# Side-chain changes in a nanobody against Ribonuclease P protein component 4

The target is Ribonuclease P protein component 4: MIHRNQDPKLQQIARERIDILFREAKLNPEYANRYVFLARKIAMKLNVKIPKEYKMRYCHNCYKYFTSKNVSIRTNAKTKAVEYRCKACGHANRYGYAREKV

The starting nanobody, numbered sequentially along its chain, is: QVQLVESGGGLVQAGGSLRLSCAASGATSSILMITWFRQAPGKEREFVAAVDFVIDITTYLPSVKGRFTISRDNAKNTVYLQMSSLKPEDTAVYYCGGDTGDGDDYGEFTDYWGQGTQVTVSS

Predicted starting complex, target first:
């Protein structure tokens, strides 16, 4: 017996729907925050991960979809990270760049 | 797999200009952002400029803002750093790095780096 959140066919449909939601969020700014909310609900319900390429598109604290007007990109040399700072809530998504092997 | 190759470095007088190229090959459609760094001898690597291809934002180190401009040619899978009003302080090896979104959920970059190209600004 397979539970719904462990069913590979349902999980693949969930990934396809998440892809669609993020495509639509890019095209439809006024609905983008709702699409992020729906994608997160689908991911939790079906136990699938949202790919990093989509997770980089929204604030990880307030979940607003990023546009060129509501986010700034900076680096923090002390933490060796690129920061996507949300202008709405002040949270920064952080992506380390100093972990590479030299 | 992504490979990055920098070119366009050289020797230039203060006040001069150079255009650096970061040419990408391999699985280039997966590249989400390109970042320029520089490193002078005995110093730590320094962020210079970045472009996020998805939300179309560029950002610059404050000391180069207004002098350096990032641009791109998607047909050639190449990002450029146009450097003008160059100063001796801009002397460094310049590197481009790429992020493809392959990192874990907690925001680690998957870094691809080029070999670097030397920029030397003489007075």
């Amino acid at each position: 017996m397979i539970h719904r959140n462990q069913d590979p066919k349902l999980q693949q449909i969930a990934r396809e729907r998440i892809d669609i939601l993020f495509r639509e969020a890019k095209l439809n700014p006024e609905y983008a925050n709702r699409y992020v909310f729906l994608a997160r609900k689908i991911a939790m319900k079906l136990n699938v991960k949202i790919p990093k390429e989509y997770k980089m598109r929204y604030c990880h604290n307030c979940y607003k979809y990023f546009t060129s007007k509501n986010v700034s990109i900076r680096t923090n040399a002390k933490t060796k990270a690129v920061e996507y700072r949300c202008k709405a809530c002040g949270h920064a998504n952080r992506y380390g760049y100093a972990r590479e092997k030299v | 797999q992504v490979q990055l190759v920098e070119s366009g470095g050289g020797l230039v007088q203060a006040g001069g200009s150079l255009r650096l190229s970061c040419a990408a090959s391999g699985a280039t459609s997966s590249i989400l952002m390109i970042t320029w760094f520089r490193q002078a001898p005995g110093k730590e690597r320094e962020f210079v400029a970045a472009v996020d291809f998805v939300i179309d934002i560029t950002t610059y180190l404050p000391s180069v803002k207004g002098r350096f401009t990032i641009s791109r040619d998607n047909a050639k899978n190449t990002v450029y750093l146009q450097m003008s009003s160059l100063k001796p302080e801009d002397t460094a090896v310049y590197y481009c790095g790429g992020d493809t979104g392959d990192g874990d959920d907690y925001g680690e970059f998957t870094d691809y780096w080029g070999q670097g190209t030397q920029v030397t600004v003489s007075s």

However plausible, all structures and binding effects here are computed, not measured.

## Asp52Leu

What happens when binder Asp52, in CDR2, becomes leucine?

The modelled interface deteriorates sharply, and the starting design remains the running best. Asp52 forms a salt bridge with target Arg57 and a hydrogen bond with target Tyr84. Leucine can make neither, a possible cause, although this candidate has no reliable pose to inspect.

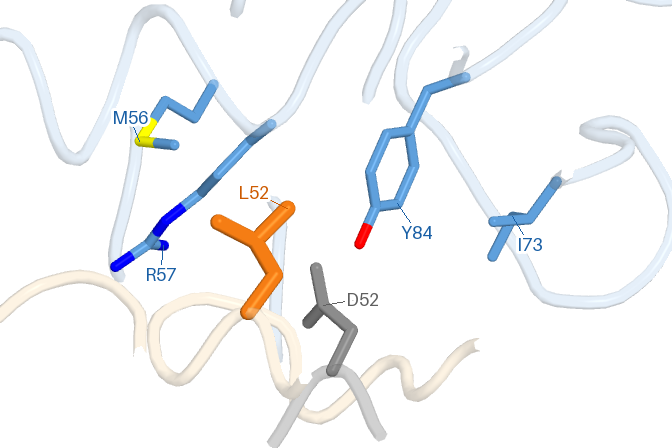
Asp52Leu, with the old side chain gray, the new one orange, and target Met56, Arg57, Ile73 and Tyr84 blue. Throughout, dashed lines are the polar contacts of just the one model drawn; a bond that most other predictions lack is treated as absent in the text.

## Thr59Met/Asp105Glu

How do longer side chains in CDR2 and CDR3 fare together?

The calculation strongly disfavors them. Binder Thr59 hydrogen-bonds to the backbone of target Ile73, while binder Asp105 pairs with target Lys49. The candidate cannot be placed with confidence, so neither change can be singled out.

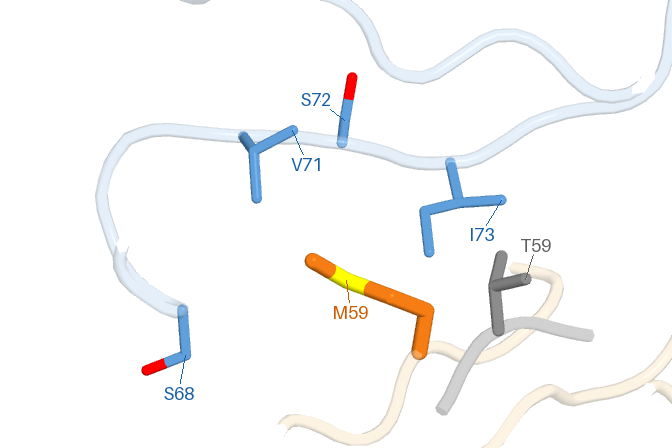
Thr59Met beside target Ser68, Val71, Ser72 and Ile73.

## Asp52Ser/Val54Ala

What does shrinking two CDR2 side chains do?

It is predicted to weaken binding. Both original residues meet target Arg57, the aspartate through charge and the valine through packing. Loosening both contacts at once may be the cost, but the new pose is too uncertain to tell.

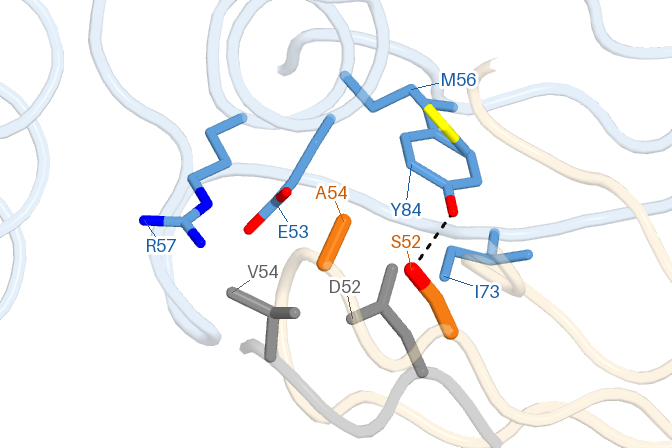
Asp52Ser/Val54Ala near target Met56, Arg57 and Tyr84.

## Ile57Thr/Thr110Val

Does adding a hydroxyl in CDR2 and removing one in CDR3 matter?

Expected affinity is about the same, and neither change is kept. Binder Ile57 rests against target Ser68 and Ile73, whereas threonine only grazes Ser68. Binder position 110 trades a faint contact with target Lys52 for others with Gly96 and Lys101. Binder Phe109 also leaves target Tyr97, without evident cost.

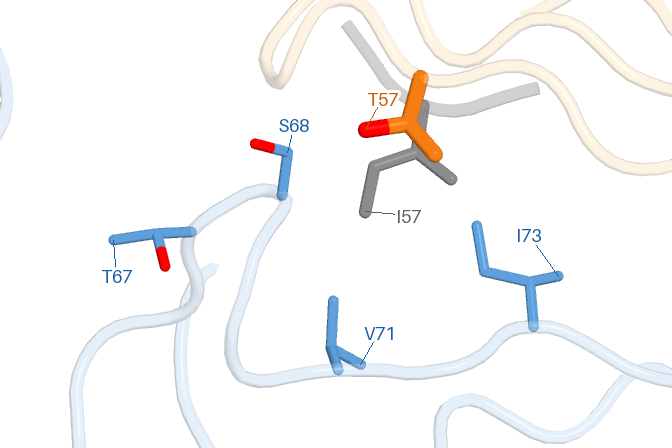
Ile57Thr with target Thr67, Ser68, Val71 and Ile73.

## Ile57Leu/Asp105Glu

What comes of a conservative change in each of these loops?

The calculation shows no real preference, so the running best stands. Binder Leu57 keeps target Ile73 but loses Ser68, and binder Glu105 merely brushes target Lys49. The former salt bridge therefore seems dispensable, casting suspicion on Thr59Met in the earlier pair.

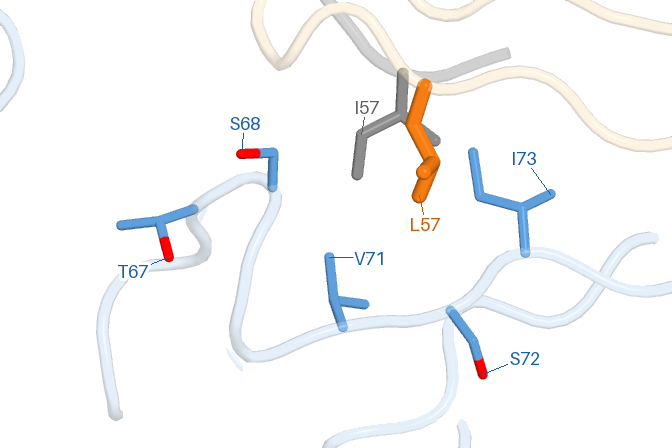
Ile57Leu among target Ser68, Val71 and Ile73.

## Leu32Pro/Gly103Tyr

How does a CDR1 proline combine with a CDR3 tyrosine?

Predicted binding holds level, and the pair is set aside. Proline gives up the leucine's contact with target Glu53, while tyrosine lies against target Lys49 and Pro51, where glycine had only skimmed Lys52. Gains and losses may cancel.

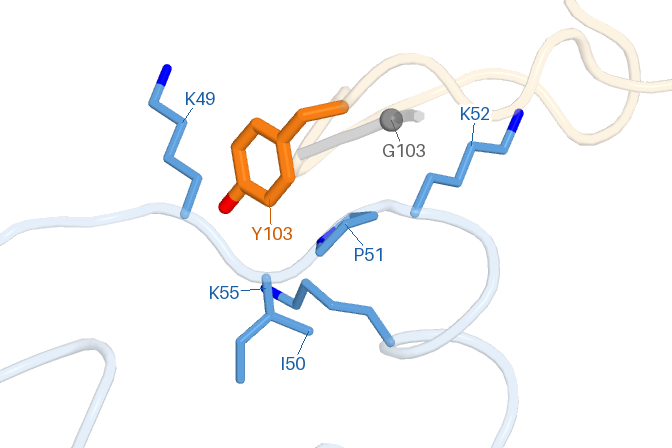
Gly103Tyr near target Lys49, Pro51 and Lys52, with the old binder laid onto the new pose.

## Tyr106Phe

Does removing the hydroxyl from binder Tyr106 make a difference?

The modelled interface is essentially unchanged, and tyrosine stays. Neither ring makes a lasting target contact from this CDR3 position, so the hydroxyl presumably has little to contribute.

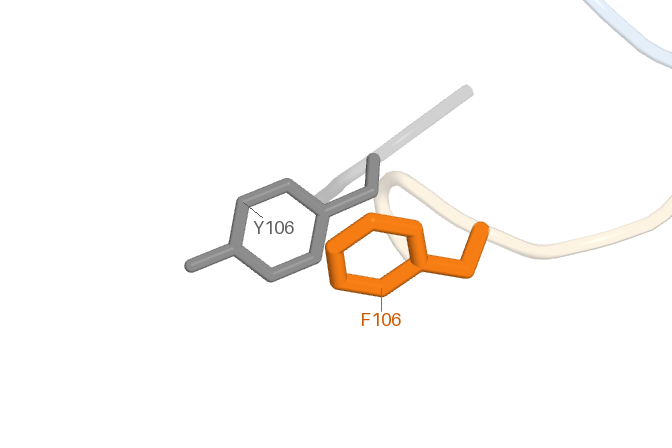
Tyr106Phe, with no target residue close enough to draw.

## Tyr106Glu/Gly107Asp

What if two neighboring CDR3 residues become acidic?

This is expected to enhance affinity, and the candidate becomes the running best. Binder Glu106 forms a salt bridge with target Lys55, where tyrosine had no steady partner. Binder Asp107 preserves glycine's backbone hydrogen bond to target Gly96, and binder Met33 gains packing against target Ile73. Negative charge plausibly suits this lysine-rich surface, though the two changes are not separated.

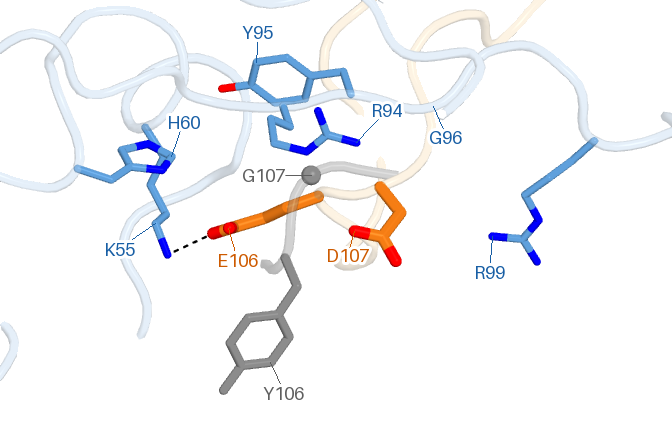
Tyr106Glu/Gly107Asp with target Lys55, Arg94, Gly96 and Arg99.

## Ile57Met/Glu108Leu

Where do a CDR2 methionine and a CDR3 leucine lead?

The modelled interface improves, and both are carried forward. Binder Met57 retains target Ser68 and Ile73 but loses Val71. Binder position 108 exchanges a backbone hydrogen bond to target Lys52 for one to Gly96, and now packs against target Tyr95. Binder Asp107 gains a salt bridge with target Arg99, suggesting that CDR3 settles differently.

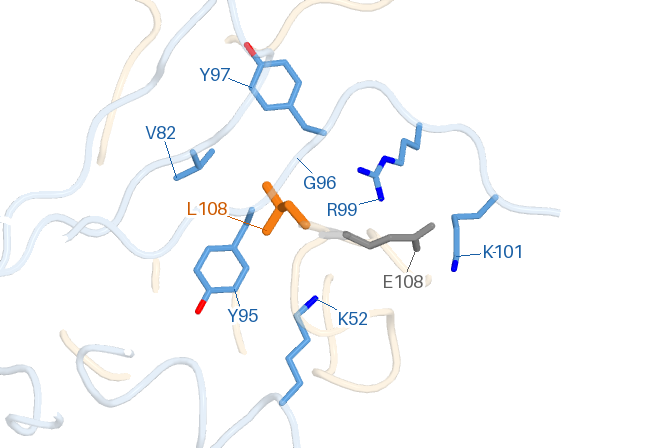
Glu108Leu amid target Lys52, Tyr95, Gly96 and Arg99.

## Gly103Val/Leu108Ile

How does CDR3 respond to two beta-branched residues?

The pair is disfavored by the calculation and dropped. Binder Val103 makes only glancing contacts, as glycine did. Binder Ile108 moves from target Tyr95 and Gly96 to Lys52 and Arg99, and binder Asp107 loses its salt bridge. Branching close to the backbone may hinder the previous loop arrangement.

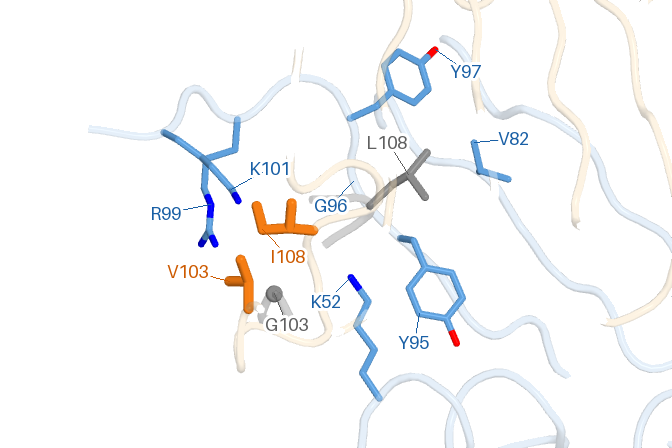
Gly103Val/Leu108Ile with target Lys52, Tyr95, Gly96 and Arg99.

## Asp52Phe/Leu108Glu

What about a ring at binder position 52, with glutamate restored at 108?

Binding is predicted to weaken greatly, and no dependable pose emerges. Phenylalanine cannot reproduce the aspartate's polar bonds to target Arg57 and Tyr84 and, like leucine, may crowd the site. Removing the leucine that lies against target Tyr95 could add to the loss.

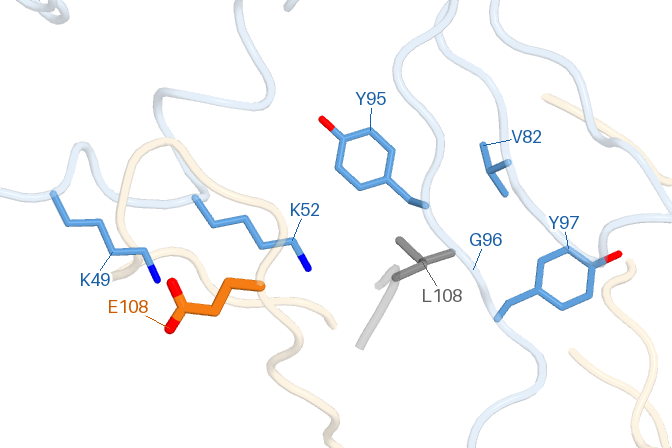
Leu108Glu near target Lys52, Tyr95 and Gly96, with the candidate laid onto the earlier design's pose.

## Asp52Ser/Gly101Val

How does serine at binder position 52 fare alongside a CDR3 valine?

The combination is expected to reduce affinity and is not kept. Serine holds the hydrogen bond to target Tyr84 but loses the salt bridge to Arg57, while binder position 101 stays marginal. Binder Leu32 and Val54 gain packing against target Met56, yet binder Asp107 loses target Arg99 and binder Met57 loses target Ser68. Which change is responsible is unclear.

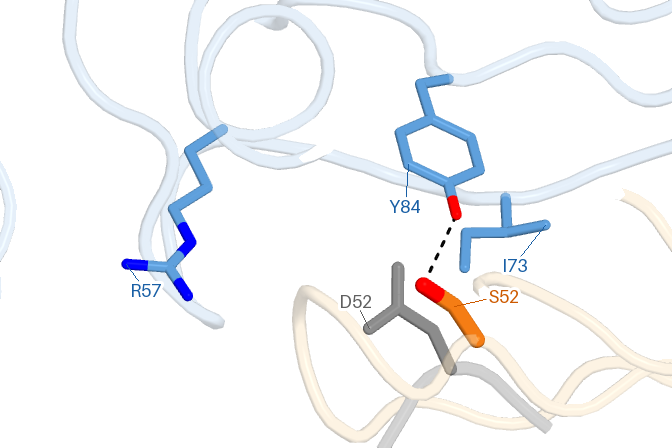
Asp52Ser beside target Arg57, Ile73 and Tyr84.

## Ile55Phe/Thr59Gln

What follows from enlarging two CDR2 residues?

The calculation heavily disfavors this candidate, whose placement is uncertain. In the running best, binder Ile55 lightly contacts target residues including Phe66, Ile73 and Tyr84, and binder Thr59 bonds to the backbone of target Ile73. Either larger replacement might fit poorly against these strands.

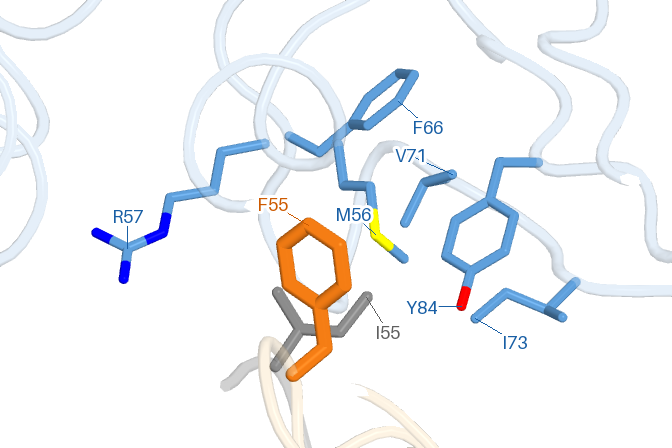
Ile55Phe among target Phe66, Val71, Ile73 and Tyr84.

## Val54Thr/Glu106Leu

What if binder position 54 turns polar and 106 turns hydrophobic?

The modelled interface deteriorates, leaving the running best in place. Threonine only grazes target Arg57, against which valine packed. Binder Glu106, at this stage bonded backbone to backbone with target Gly96, gives way to a leucine that scarcely reaches target Tyr95. Either loss could matter.

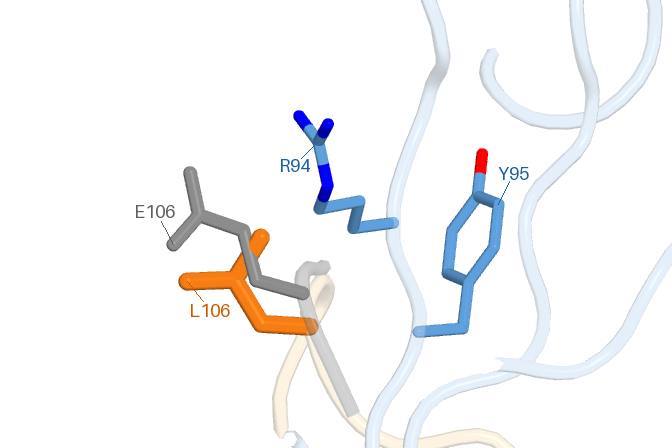
Glu106Leu next to target Arg94 and Tyr95.

## Asp52Ser/Phe109Leu

What does Asp52Ser do when paired with leucine at binder position 109?

Together they are predicted to strengthen binding, giving a new running best. Binder Phe109 had come to sit loosely by target Lys52; leucine instead nestles against target Val82, Tyr95 and Tyr97 and makes a backbone hydrogen bond with Gly96. Binder Ser52 again holds target Tyr84, with the same surrounding gains and losses as in Asp52Ser/Gly101Val. The differing outcomes thus point to the partner changes.

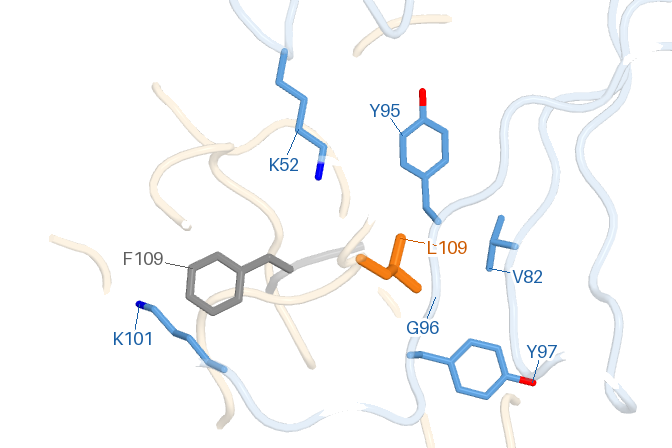
Phe109Leu with target Val82, Tyr95, Gly96 and Tyr97.

## Leu32Ile/Glu106Lys

How does a CDR1 isoleucine fare with a charge reversal in CDR3?

The pair is expected to reduce affinity severely and is discarded. Binder Glu106 now forms salt bridges with target Lys49 and Lys55, whereas lysine finds no stable contact, probably because like charges repel. Binder Ile32 keeps target Glu53 but loses the leucine's packing against Lys52 and Met56.

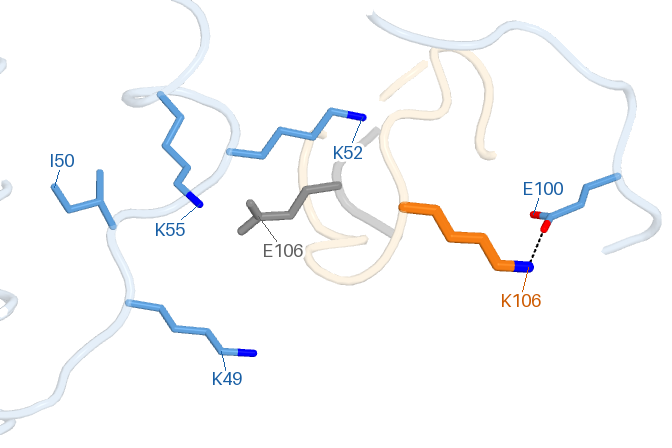
Glu106Lys near target Lys49, Lys52 and Lys55.

## Ile55Val

Does trimming one carbon from binder Ile55 matter?

Yes, the modelled interface improves, and valine joins the running best. It keeps target Ile73 and Tyr84 while exchanging Val71 for Phe66. In the framework, binder Arg45 regains a salt bridge with target Glu100. This lone change earns the credit, perhaps by letting CDR2 seat more comfortably in the hydrophobic patch.

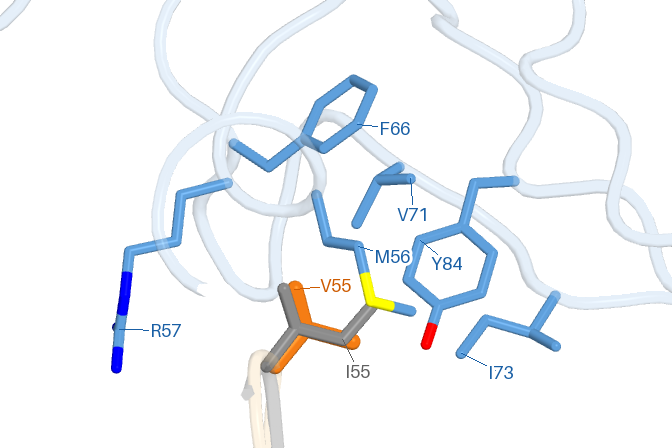
Ile55Val among target Phe66, Val71, Ile73 and Tyr84.

## Gly103Ser/Thr110Val

What do serine and valine bring to these CDR3 positions?

They are favored by the calculation, and both are kept. Neither old residue had a steady partner, and both new ones merely brush target Lys101, which explains little. The benefit may be indirect: binder Asp111 gains packing against target Lys101, and binder Thr59 against target Arg74.

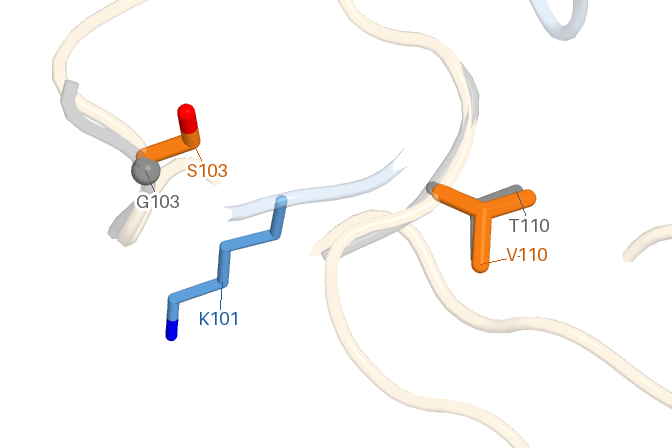
Gly103Ser/Thr110Val with target Lys101.

## Thr59Tyr/Gly101Trp

What is the effect of large aromatic residues in CDR2 and CDR3?

They are predicted to weaken binding markedly, so the running best stands. Binder Tyr59 spreads across target Ile73, Arg74 and Thr75 but lacks threonine's hydrogen bond to the backbone. Binder Trp101 reaches target Glu53, where glycine only skimmed Lys52. Meanwhile binder Phe47 loses target Tyr97 and binder Met57 loses target Ile73, suggesting that the added bulk displaces existing packing.

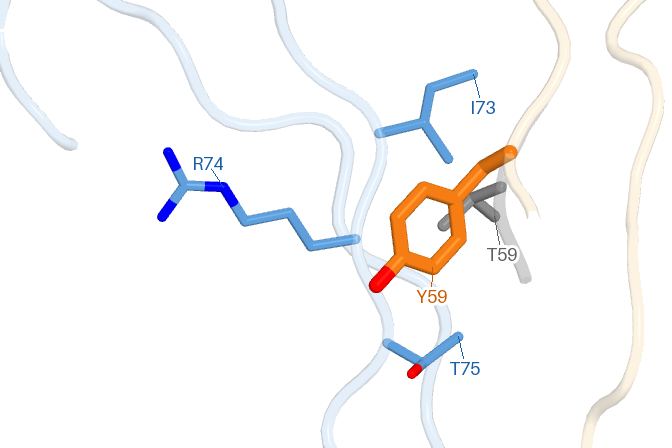
Thr59Tyr beside target Ile73, Arg74 and Thr75.

## Asp52Ser/Ile55Val/Ile57Met/Gly103Ser/Tyr106Glu/Gly107Asp/Glu108Leu/Phe109Leu/Thr110Val

The best design overall has a confidently modelled interface and is strongly favored over the start: QVQLVESGGGLVQAGGSLRLSCAASGATSSILMITWFRQAPGKEREFVAAVSFVVDMTTYLPSVKGRFTISRDNAKNTVYLQMSSLKPEDTAVYYCGGDTGDSDDEDLLVDYWGQGTQVTVSS

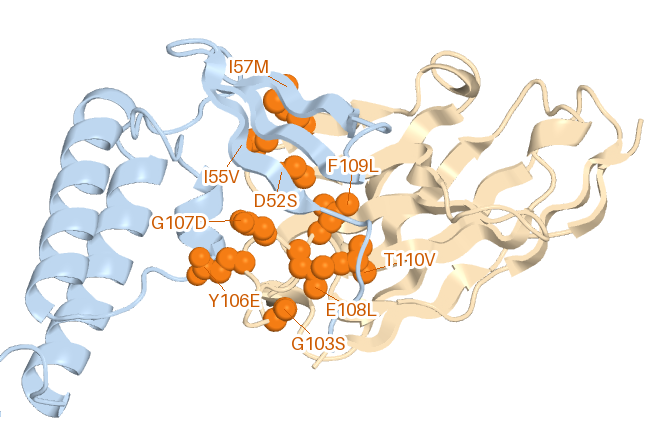
The final complex, with the target pale blue, the binder pale orange and the changed side chains as orange spheres.

What does this target want from a binder?

In CDR3, the predictions favor acidic residues followed by aliphatic ones. Binder Glu106 pairs with target Lys49 and Lys55, while binder Asp99 and Asp105 meet target Lys52 and Arg99, respectively. Binder Leu108 lies along target Arg99 to Lys101, and binder Leu109 covers target Val82, Tyr95 and Tyr97. Backbone hydrogen bonds from binder positions 107 and 109 fasten the loop to target Gly96.

In CDR2, they favor modest size: a small polar residue at 52 to hydrogen-bond with target Tyr84, valines at 54 and 55 against target Met56, Arg57 and Phe66, and threonine at 59 for the backbone of target Ile73. Binder position 57 is more tolerant. Outside these loops, binder Leu32 meets the target helix, framework Phe37 and Phe47 cover target Tyr97, and framework Glu44 and Arg45 supply salt bridges.

The calculation disfavors candidates with bulky residues at binder positions 52 or 59, or with leucine or lysine replacing Glu106, although most of that evidence comes from paired changes.